# Designing a minibinder against a Lokiarchaeota DUF3368 protein

The target is a DUF3368 domain-containing protein from a Candidatus Lokiarchaeota archaeon, and the sequence shown may be a single domain of it. Its binding site is made of helices and loops that mix hydrophobic and polar side chains.

Target sequence: MKIVISDASMLILVSKLDILDTMLVTFGSIIIPEGVRVEVVDRGKEGKKMDALLVEKRINDGKILVKRFSKDDEKNKLMNDFNIHSGEAEAILLYLEEKADLLGTDDYQTLKTCKILNIHYFTTPLFLLQGHINQNIEKAFALRKLERLSKLGWYKDEIIGYFTNAIKNVKW

Starting binder: MEELKKRYQEVFLELVNVLAREKSFFHIVGSVVQGEPPPGGSVDKLSPKARKLYEELKSVAEKIKEAEQ

Structure prediction before any mutation:
């Protein structure tokens, strides 16, 4: 069974695209640091965001596991060295501490940090492509979610286009 | 420029096809799409065919980056 960590960026994005449950079925469960829970659930509920309620429900269901992280000095060093936010730094450190298999992120600075630190990561477009190739996500579903992702503006249209073309045309 | 981006798309699809057939996929594709080096040691584990496509994709990406500057 894979140990999968998610940061705040990915949790928010997959909730907006209505694929959080698709991801939880794929991995069985995911792990997030407590600081990510505070950011996404507690602060999201103060802003009356529906994403927060869904994530909270999946925590209560035991599908999203929350882990406390206590190495503030290491977190602050990562934040400063790599110019990433607290929730992303906590996710990276939790990945290392748990000897996780994957870190899910859609934040550009966090992606760069993962590449430097040799962390095995995935992004939401990559999740959709991999799921389609593994026959866990139907083509039409994946393409519809990529179209919605394009409208959110998190990724350049060129990047979305590469994944769209791959999903349409992959031959294994 | 248009030719380079078209070439990038073609090589990307072929790399995806090869990795899918070999069941060796996830993080290499993500690295190339973002224009960043993959995690250390991961390229060494690629088959010769996937390695060749990865190197070509990287080369095309560098030419696109240079042309945009």
């Amino acid at each position: 069974m894979k140990i999968v960590i998610s940061d705040a960026s990915m949790l928010i994005l997959v909730s907006k695209l209505d694929i959080l449950d698709t991801m939880l079925v794929t991995f069985g469960s995911i792990i997030i640091p407590e600081g990510v829970r505070v950011e996404v659930v507690d602060r999201g509920k103060e802003g009356k965001k529906m994403d927060a309620l869904l994530v909270e429900k999946r925590i209560n269901d035991g599908k999203i596991l929350v882990k406390r992280f206590s190495k503030d000095d290491e977190k602050n060093k990562l934040m400063n060295d790599f110019n990433i936010h607290s929730g992303e730094a906590e996710a990276i450190l939790l990945y290392l501490e748990e000897k996780a298999d994957l870190l899910g992120t859609d934040d550009y600075q966090t992606l760069k940090t993962c590449k430097i630190l040799n962390i095995h990561y995935f992004t939401t477009p990559l999740f959709l492509l991999q799921g389609h190739i593994n026959q866990n996500i139907e083509k039409a579903f994946a393409l519809r979610k990529l179209e919605r992702l394009s409208k959110l503006g998190w990724y350049k249209d060129e990047i979305i286009g590469y994944f769209t073309n791959a999903i349409k045309n992959v031959k294994w | 420029m248009e030719e380079l981006k078209k070439r990038y798309q073609e090589v990307f699809l072929e790399l995806v096809n090869v990795l899918a057939r070999e069941k060796s996929f996830f993080h290499i594709v993500g690295s190339v799409v973002q224009g960043e080096p993959p995690p250390g040691g991961s390229v060494d584990k690629l088959s010769p065919k996937a390695r060749k496509l990865y190197e070509e994709l990287k080369s095309v990406a560098e030419k696109i980056k240079e042309a945009e500057q």

The binder's first helix lies along the target's Tyr162, Ala166 and Val170, and its second runs past the target's Leu126 and the loop around Tyr121. All structures here are computed, and outcomes reflect predictions of interface quality, with no affinity measured. Each trial mutates the reference, meaning the best binder so far. Binder positions run up to 69, so higher numbers always belong to the target.

## Trial 1: Tyr8His, Phe26Asn, His27Gln and Gln34Phe

With these four mutations, the binder is predicted to bind much more tightly. In the second helix, Gln34 touches only the target's Leu111, whereas Phe34 also reaches Thr123, Leu126, Tyr155, Ile159 and Phe163, a largely hydrophobic pocket well suited to an aromatic ring. Gln27 keeps the contact with His120 and adds a hydrogen bond to the Tyr121 backbone.

Asn26 retains Phe122 but gives up the old ring's contacts with Leu102, Leu126 and Gln130, and His8 rests on Tyr162 as the tyrosine did. Filling the pocket is a plausible source of the gain, though no mutation is tested alone. All four carry forward.

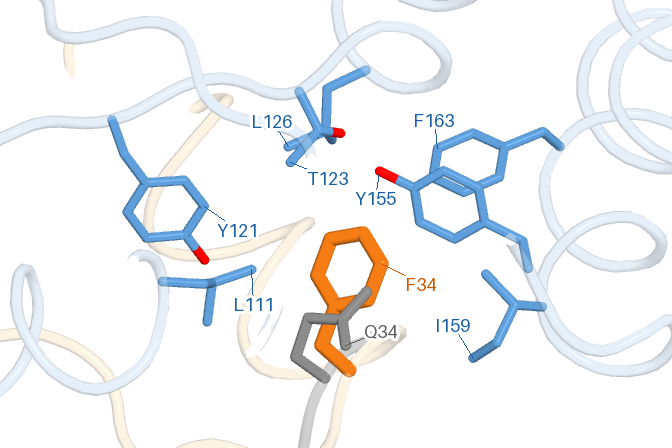
Gln34Phe among the target's Leu111, Leu126, Tyr155, Ile159 and Phe163, with the old side chain gray, the new one orange and target residues blue. Dashes in these pictures mark polar contacts in a single prediction; the text goes by what most predictions agree on, which may be fewer bonds.

## Trial 2: Gln9Met and Glu36Asp

This pair ranks higher. In the first helix, Gln9 only grazes the target's Asn165, while the flexible, nonpolar Met9 lies across Tyr162, Asn165 and Ala166. In the loop after the second helix, Glu36 hydrogen-bonds to Tyr108 and touches Leu111 and Lys112; the shorter Asp36 trades these for a salt bridge with Lys115. Either the packing or the charge pairing could explain the gain, and both mutations join the reference.

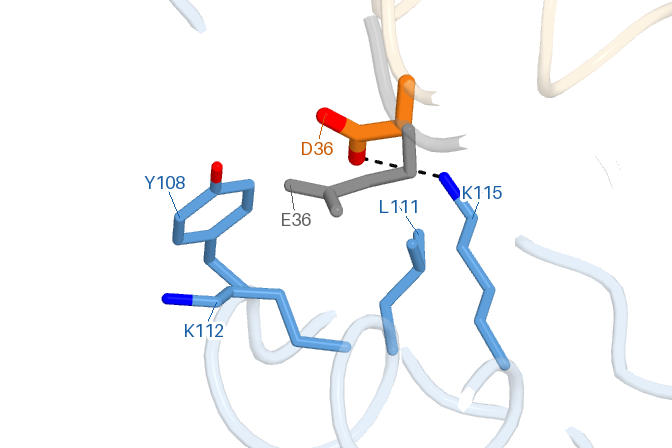
Glu36Asp with the target's Tyr108, Leu111, Lys112 and Lys115.

## Trial 3: Gly41Glu and Lys58Gln

The variant ranks lower, so neither mutation is kept. Loop residue Gly41 has no lasting target contact, and Glu41 gains a hydrogen bond to Asn118. Position 58, in the third helix, stays out of the interface. Meanwhile the binder's Met9 and Phe12 both lose Ala166, so the new bond may come at the expense of packing elsewhere.

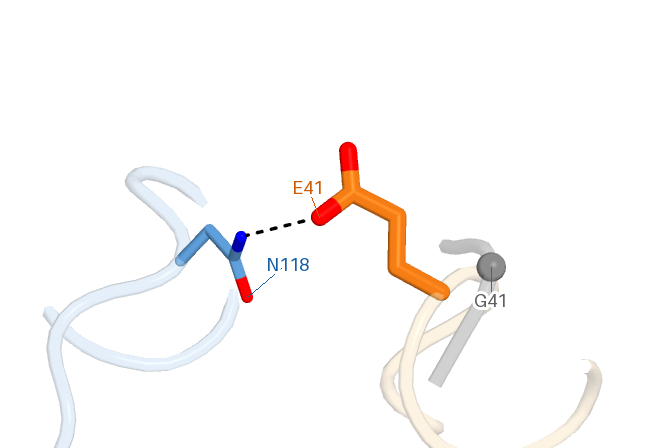
Gly41Glu beside the target's Asn118.

## Trial 4: Phe12Ile, Gln27Ile, Ser31Phe and Phe34Met

Together these rank far lower and are discarded. The complex cannot be placed reliably, so the new contacts are unknown. The mutations remove the ring that covers the target's Leu129, Tyr162 and Ala166, the amide that bonds to Tyr121, and the ring in the pocket. They also add bulk at position 31, next to Tyr121. Any of these could contribute.

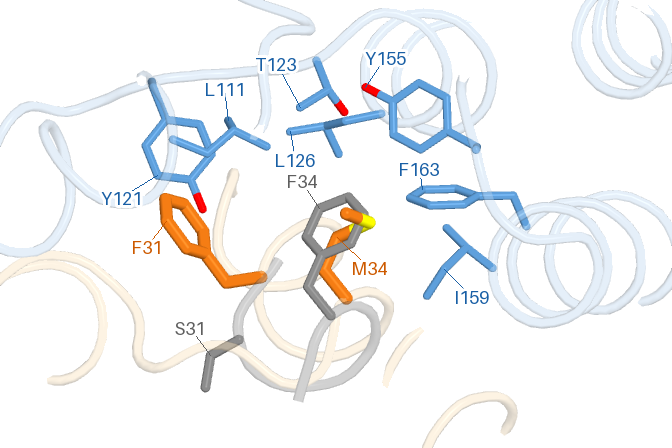
Phe34Met and Ser31Phe with the target's Tyr121, Leu126, Tyr155, Ile159 and Phe163.

## Trial 5: Val16Ile, Phe25Thr, Phe34Met and Pro37Ala

Predicted binding is much weaker, and the reference stays. The binder shifts on the target, and Met34 makes no stable contact, suggesting that a flexible hydrophobic chain may not replace the ring. Thr25 loses the phenylalanine's packing on Leu129 and Gln130. Ile16 adds Leu129 and Ala166 to the valine's contact with Ile133, evidently without compensating, and position 37 still just brushes Lys115.

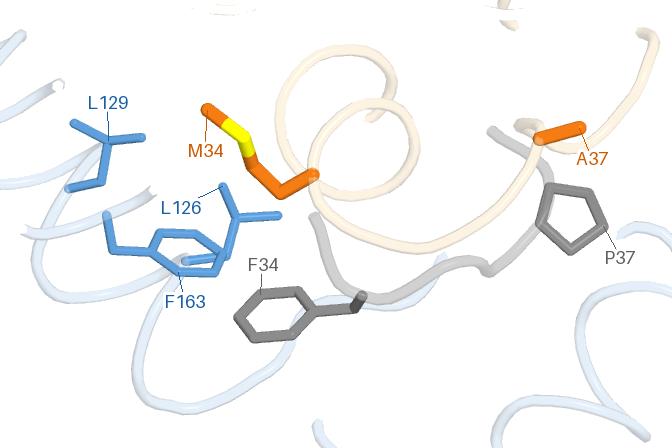
Phe34Met and Pro37Ala with the target's Leu126, Leu129 and Phe163, the old binder overlaid on the new pose.

## Trial 6: Met9Glu, Phe25Asp, Asn26Ser and Asp36Glu

This set ranks far lower and is dropped. In a shifted pose, Glu9 hydrogen-bonds to the target's Tyr162 and Asn165 but loses Ala166. Asp25 leaves Leu129, Ser26 leaves Tyr121 and Phe122, and Glu36 touches Lys115 without the salt bridge. Charged groups are costly to strip of water, so they are probably poor substitutes for nonpolar packing here.

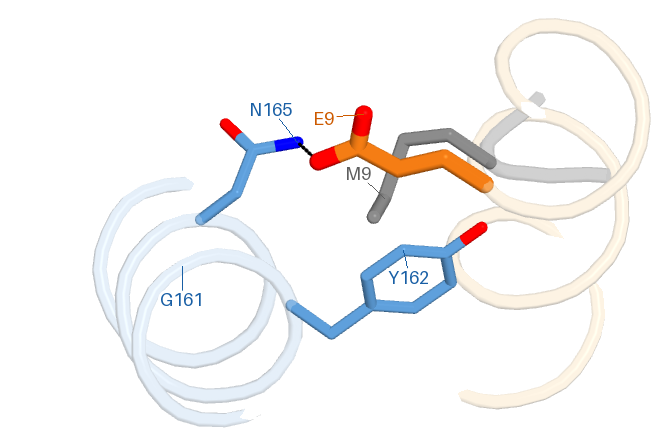
Met9Glu near the target's Gly161, Tyr162 and Asn165, the old binder overlaid on the new pose.

## Trial 7: Leu13Gly and Ser42Ala

The pair is predicted to bind much more weakly and is not retained. The binder's Leu13 rests against the target's Ala166 and Asn169, contacts that vanish with glycine, which also tends to destabilize helices. Loop position 42 makes no regular contact either way, making the loss of leucine the likelier cause.

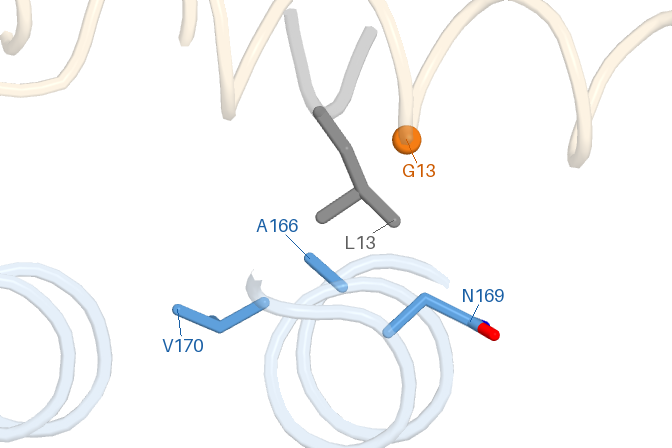
Leu13Gly facing the target's Ala166, Asn169 and Val170.

## Trial 8: Arg21His and Gly41Glu

These two rank lower, leaving the reference unchanged. Between the first two helices, Arg21 leans on the target's Asn134, and His21 hydrogen-bonds to it instead. Glu41 again bonds to Asn118, and again Met9 loses Ala166 and Phe12 loses Leu129. The repetition hints that replacing this flexible glycine disturbs the fit, though Gly41Glu has a partner both times.

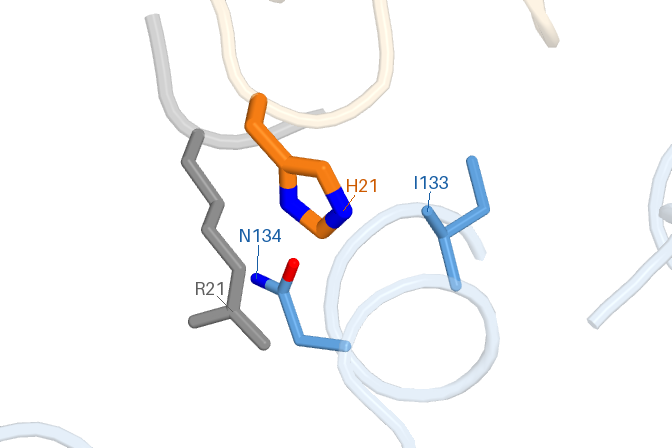
Arg21His beside the target's Ile133 and Asn134.

## Trial 9: His8Phe, Asn26Val, Ser31Val and Phe34Tyr

The combination ranks far lower and is set aside. Tyr34 hydrogen-bonds to the target's Thr123 but loses Leu111 and Leu126 as the binder shifts, so the pocket may accommodate a hydroxyl poorly. Phe8 touches Tyr162 but cannot make histidine's hydrogen bond. Val26 moves from Tyr121 and Phe122 to Leu129, Gln130 and Ile133, while Val31 settles against Tyr121.

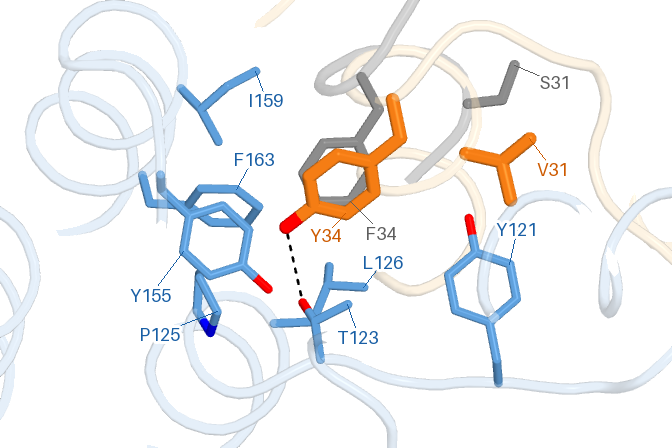
Phe34Tyr and Ser31Val with the target's Tyr121, Thr123, Leu126, Tyr155, Ile159 and Phe163.

## Trial 10: Arg21Asn, Phe25Gln, Asn26Tyr and Val29Lys

Much weaker binding is predicted, and none of these is kept. The binder's Val29 sits against the target's Leu126, a nonpolar neighbor ill suited to a charge, and Lys29 lies by Leu102 and His120 instead. In the altered pose, Gln25 loses its contacts, Tyr26 only skims Gln130, and Asn21 moves from Asn134 to Trp172. The second helix appears to have lost its seat.

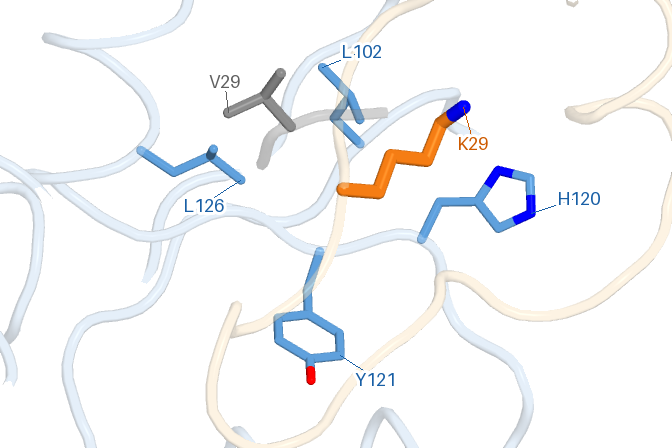
Val29Lys with the target's Leu102, His120, Tyr121 and Leu126, the old binder overlaid on the new pose.

## Trial 11: Ser24Leu and Val29Leu

The two leucines rank far lower and are dropped. Leu29 touches the target's Leu126 just as valine does, and Leu24 grazes His120 where serine has no contact. These local contacts do not explain the drop. Added bulk may nudge the first helix, since His8 loses its hydrogen bond to Tyr162 and Met9 loses Tyr162 and Ala166.

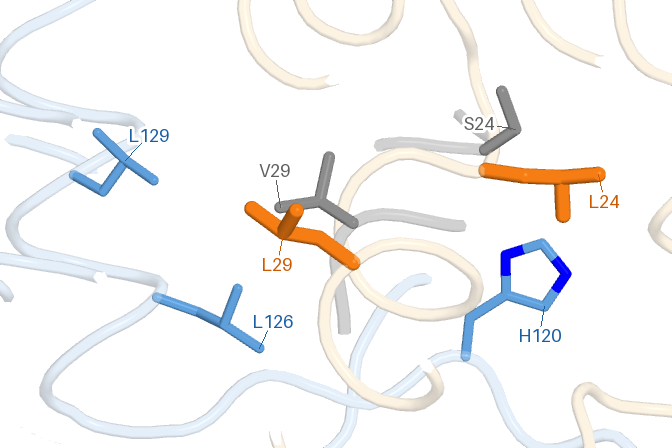
Val29Leu and Ser24Leu near the target's His120, Leu126 and Leu129.

## Trial 12: His8Tyr and Arg21Glu

This variant ranks far lower and is not carried forward. It yields no trustworthy binding arrangement. The mutations replace the histidine bonded to the target's Tyr162 and reverse the charge beside Asn134. Tyr8 is compatible with a bound pose in the starting design, which casts some suspicion on Glu21, but the cause is unresolved.

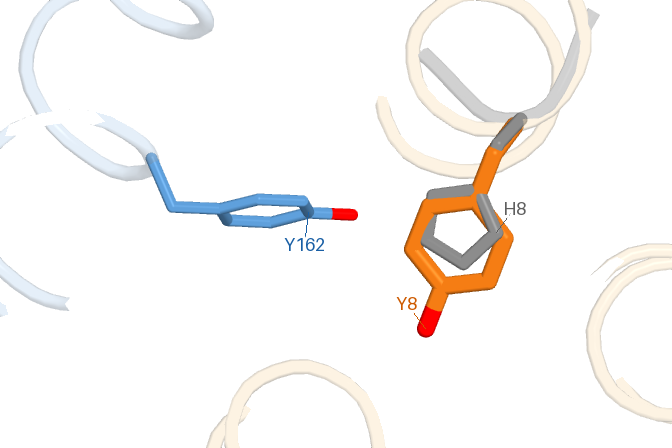
His8Tyr beside the target's Tyr162, the variant overlaid on the earlier design's pose.

## Trial 13: Phe25Ala and Asn26Asp

With both mutations, the design is predicted to bind far more weakly, so the reference holds. Ala25 loses the target's Leu129, although it touches Ile133 and makes a backbone hydrogen bond to Gln130. Asp26, similar to asparagine in shape but charged, leaves Tyr121 and Phe122. The binder shifts, as it has whenever Phe25 is replaced, suggesting that this ring helps position the helix.

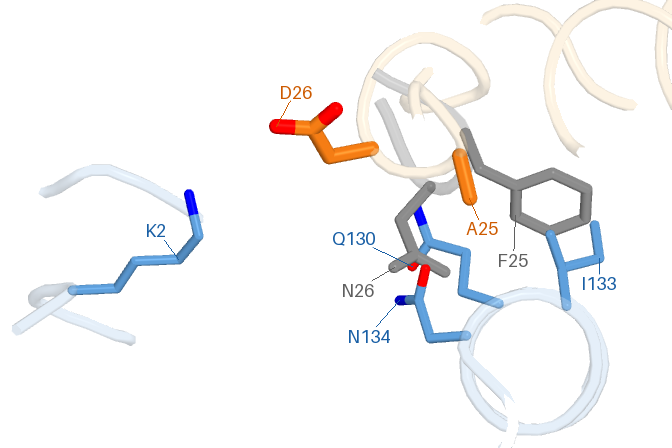
Phe25Ala and Asn26Asp with the target's Lys2, Gln130, Ile133 and Asn134, the old binder overlaid on the new pose.

## Trial 14: Lys23Leu and Gln27Leu

These mutations rank much lower and are discarded. Leu27 still rests on the target's His120 and Tyr121, but it cannot hydrogen-bond to the Tyr121 backbone. Loop position 23 loses only a glancing contact with His120. With little else changing, the result suggests that the target's backbone needs a polar partner here.

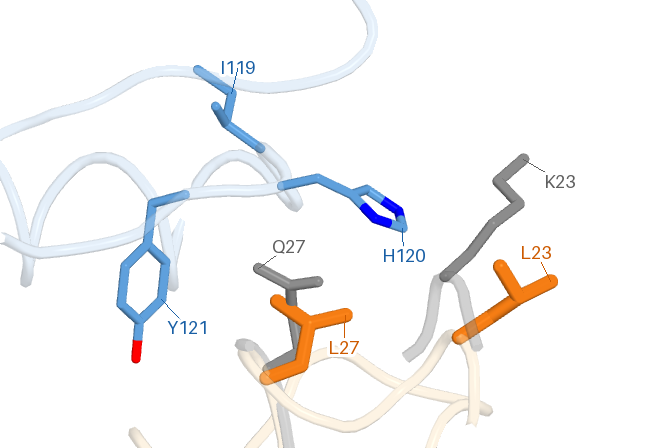
Gln27Leu and Lys23Leu by the target's Ile119, His120 and Tyr121.

## Trial 15: Phe12Ala, Arg21Val, Val32Asn and Asp36Leu

The set ranks far lower and is left behind. No dependable pose emerges, so only the starting contacts can guide an explanation. Ala12 removes a large hydrophobic side chain, and Leu36 cannot pair with the charge of the target's Lys115. Val21 shortens the side chain by Asn134, and Asn32 adds polarity at the edge of Tyr162.

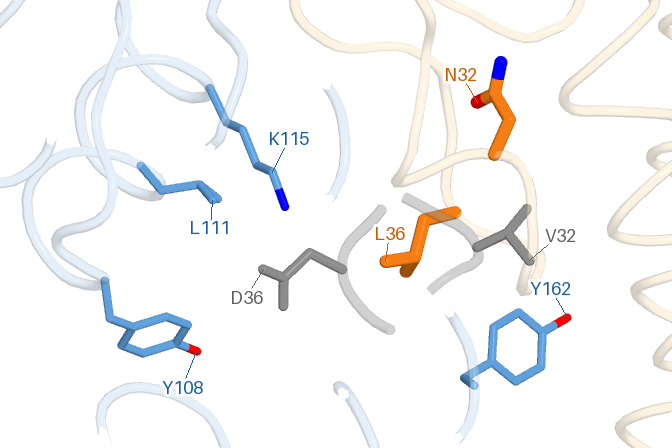
Asp36Leu and Val32Asn with the target's Tyr108, Leu111, Lys115 and Tyr162, the variant overlaid on the earlier design's pose.

## Trial 16: Phe12Tyr and Val33Tyr

The two tyrosines are predicted to weaken binding greatly, and neither is kept. Tyr12 holds on to the target's Tyr162 but loses Leu129 and Ala166. Tyr33 retains Ile159 and Tyr162 but loses Phe163. The binder also shifts, as might be expected if larger, more polar side chains crowd a snug hydrophobic surface.

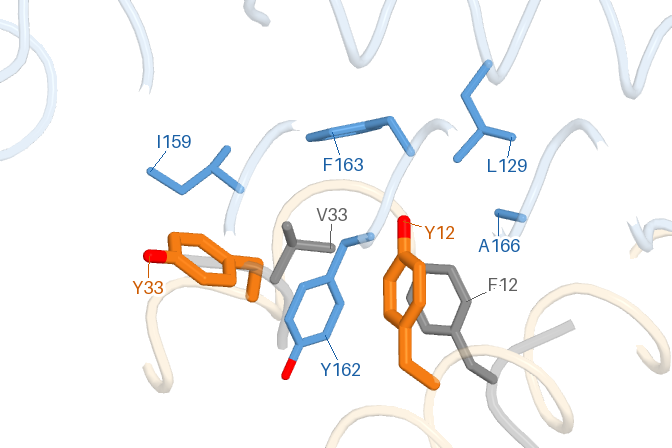
Val33Tyr and Phe12Tyr with the target's Leu129, Ile159, Tyr162, Phe163 and Ala166.

## Trial 17: His8Tyr, Phe12Tyr, Val33Met and Phe34Tyr

This combination ranks far lower and is not adopted. As the pose changes, Tyr34 leaves the pocket and hydrogen-bonds to the target's Glu158 and Tyr162. Met33 keeps only Ile159, Tyr12 keeps only Tyr162, and Tyr8 lacks histidine's hydrogen bond. The new polar contacts apparently do not repay the lost packing.

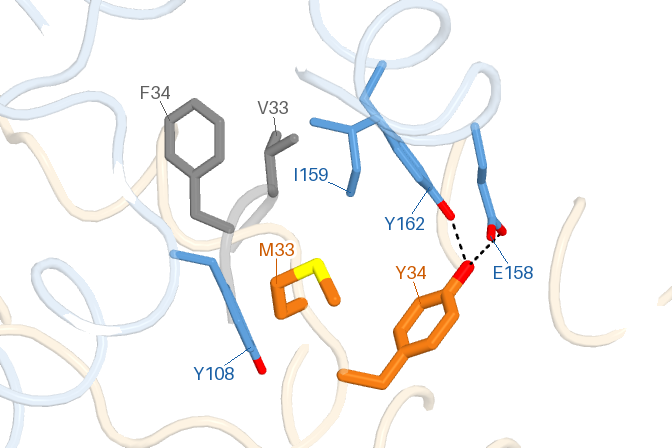
Phe34Tyr and Val33Met with the target's Tyr108, Glu158, Ile159 and Tyr162, the old binder overlaid on the new pose.

## The final design

The best design overall comes from trial 2 and carries Tyr8His, Gln9Met, Phe26Asn, His27Gln, Gln34Phe and Glu36Asp. It ranks far higher than the start, and its interface is predicted with confidence.

Final binder: MEELKKRHMEVFLELVNVLAREKSFNQIVGSVVFGDPPPGGSVDKLSPKARKLYEELKSVAEKIKEAEQ

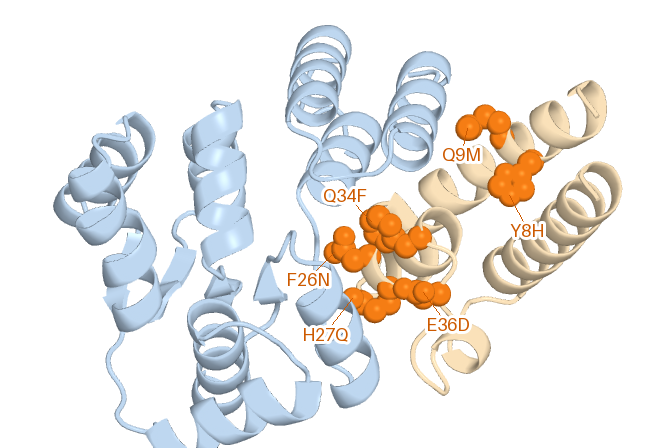
The final complex, with the target pale blue, the binder pale orange and side chains that differ from the start as orange spheres.

## What this target wants from a binder

Every trial combines mutations, so preferences at single positions remain inferences. The predictions favor a closely fitted hydrophobic interface. On the second helix, that means Phe34 in the pocket lined by the target's Leu111, Leu126, Tyr155, Ile159 and Phe163, Phe25 against Leu129, and compact valines at 29 and 33. On the first helix, Met9, Phe12 and Leu13 cover the target's surface around Tyr162 and Ala166.

They also favor well-placed polar groups: the binder's His8 bonded to Tyr162, Asn26 beside Phe122, Gln27 bonded to the Tyr121 backbone, and Asp36 paired with Lys115.

The predictions argue against shrinking the side chains at binder positions 12, 13 and 25, using tyrosine at 12 or 34, enlarging 29 or 33, and putting charges against the target's hydrophobic surface. An extra hydrogen bond is not expected to help when it costs this packing.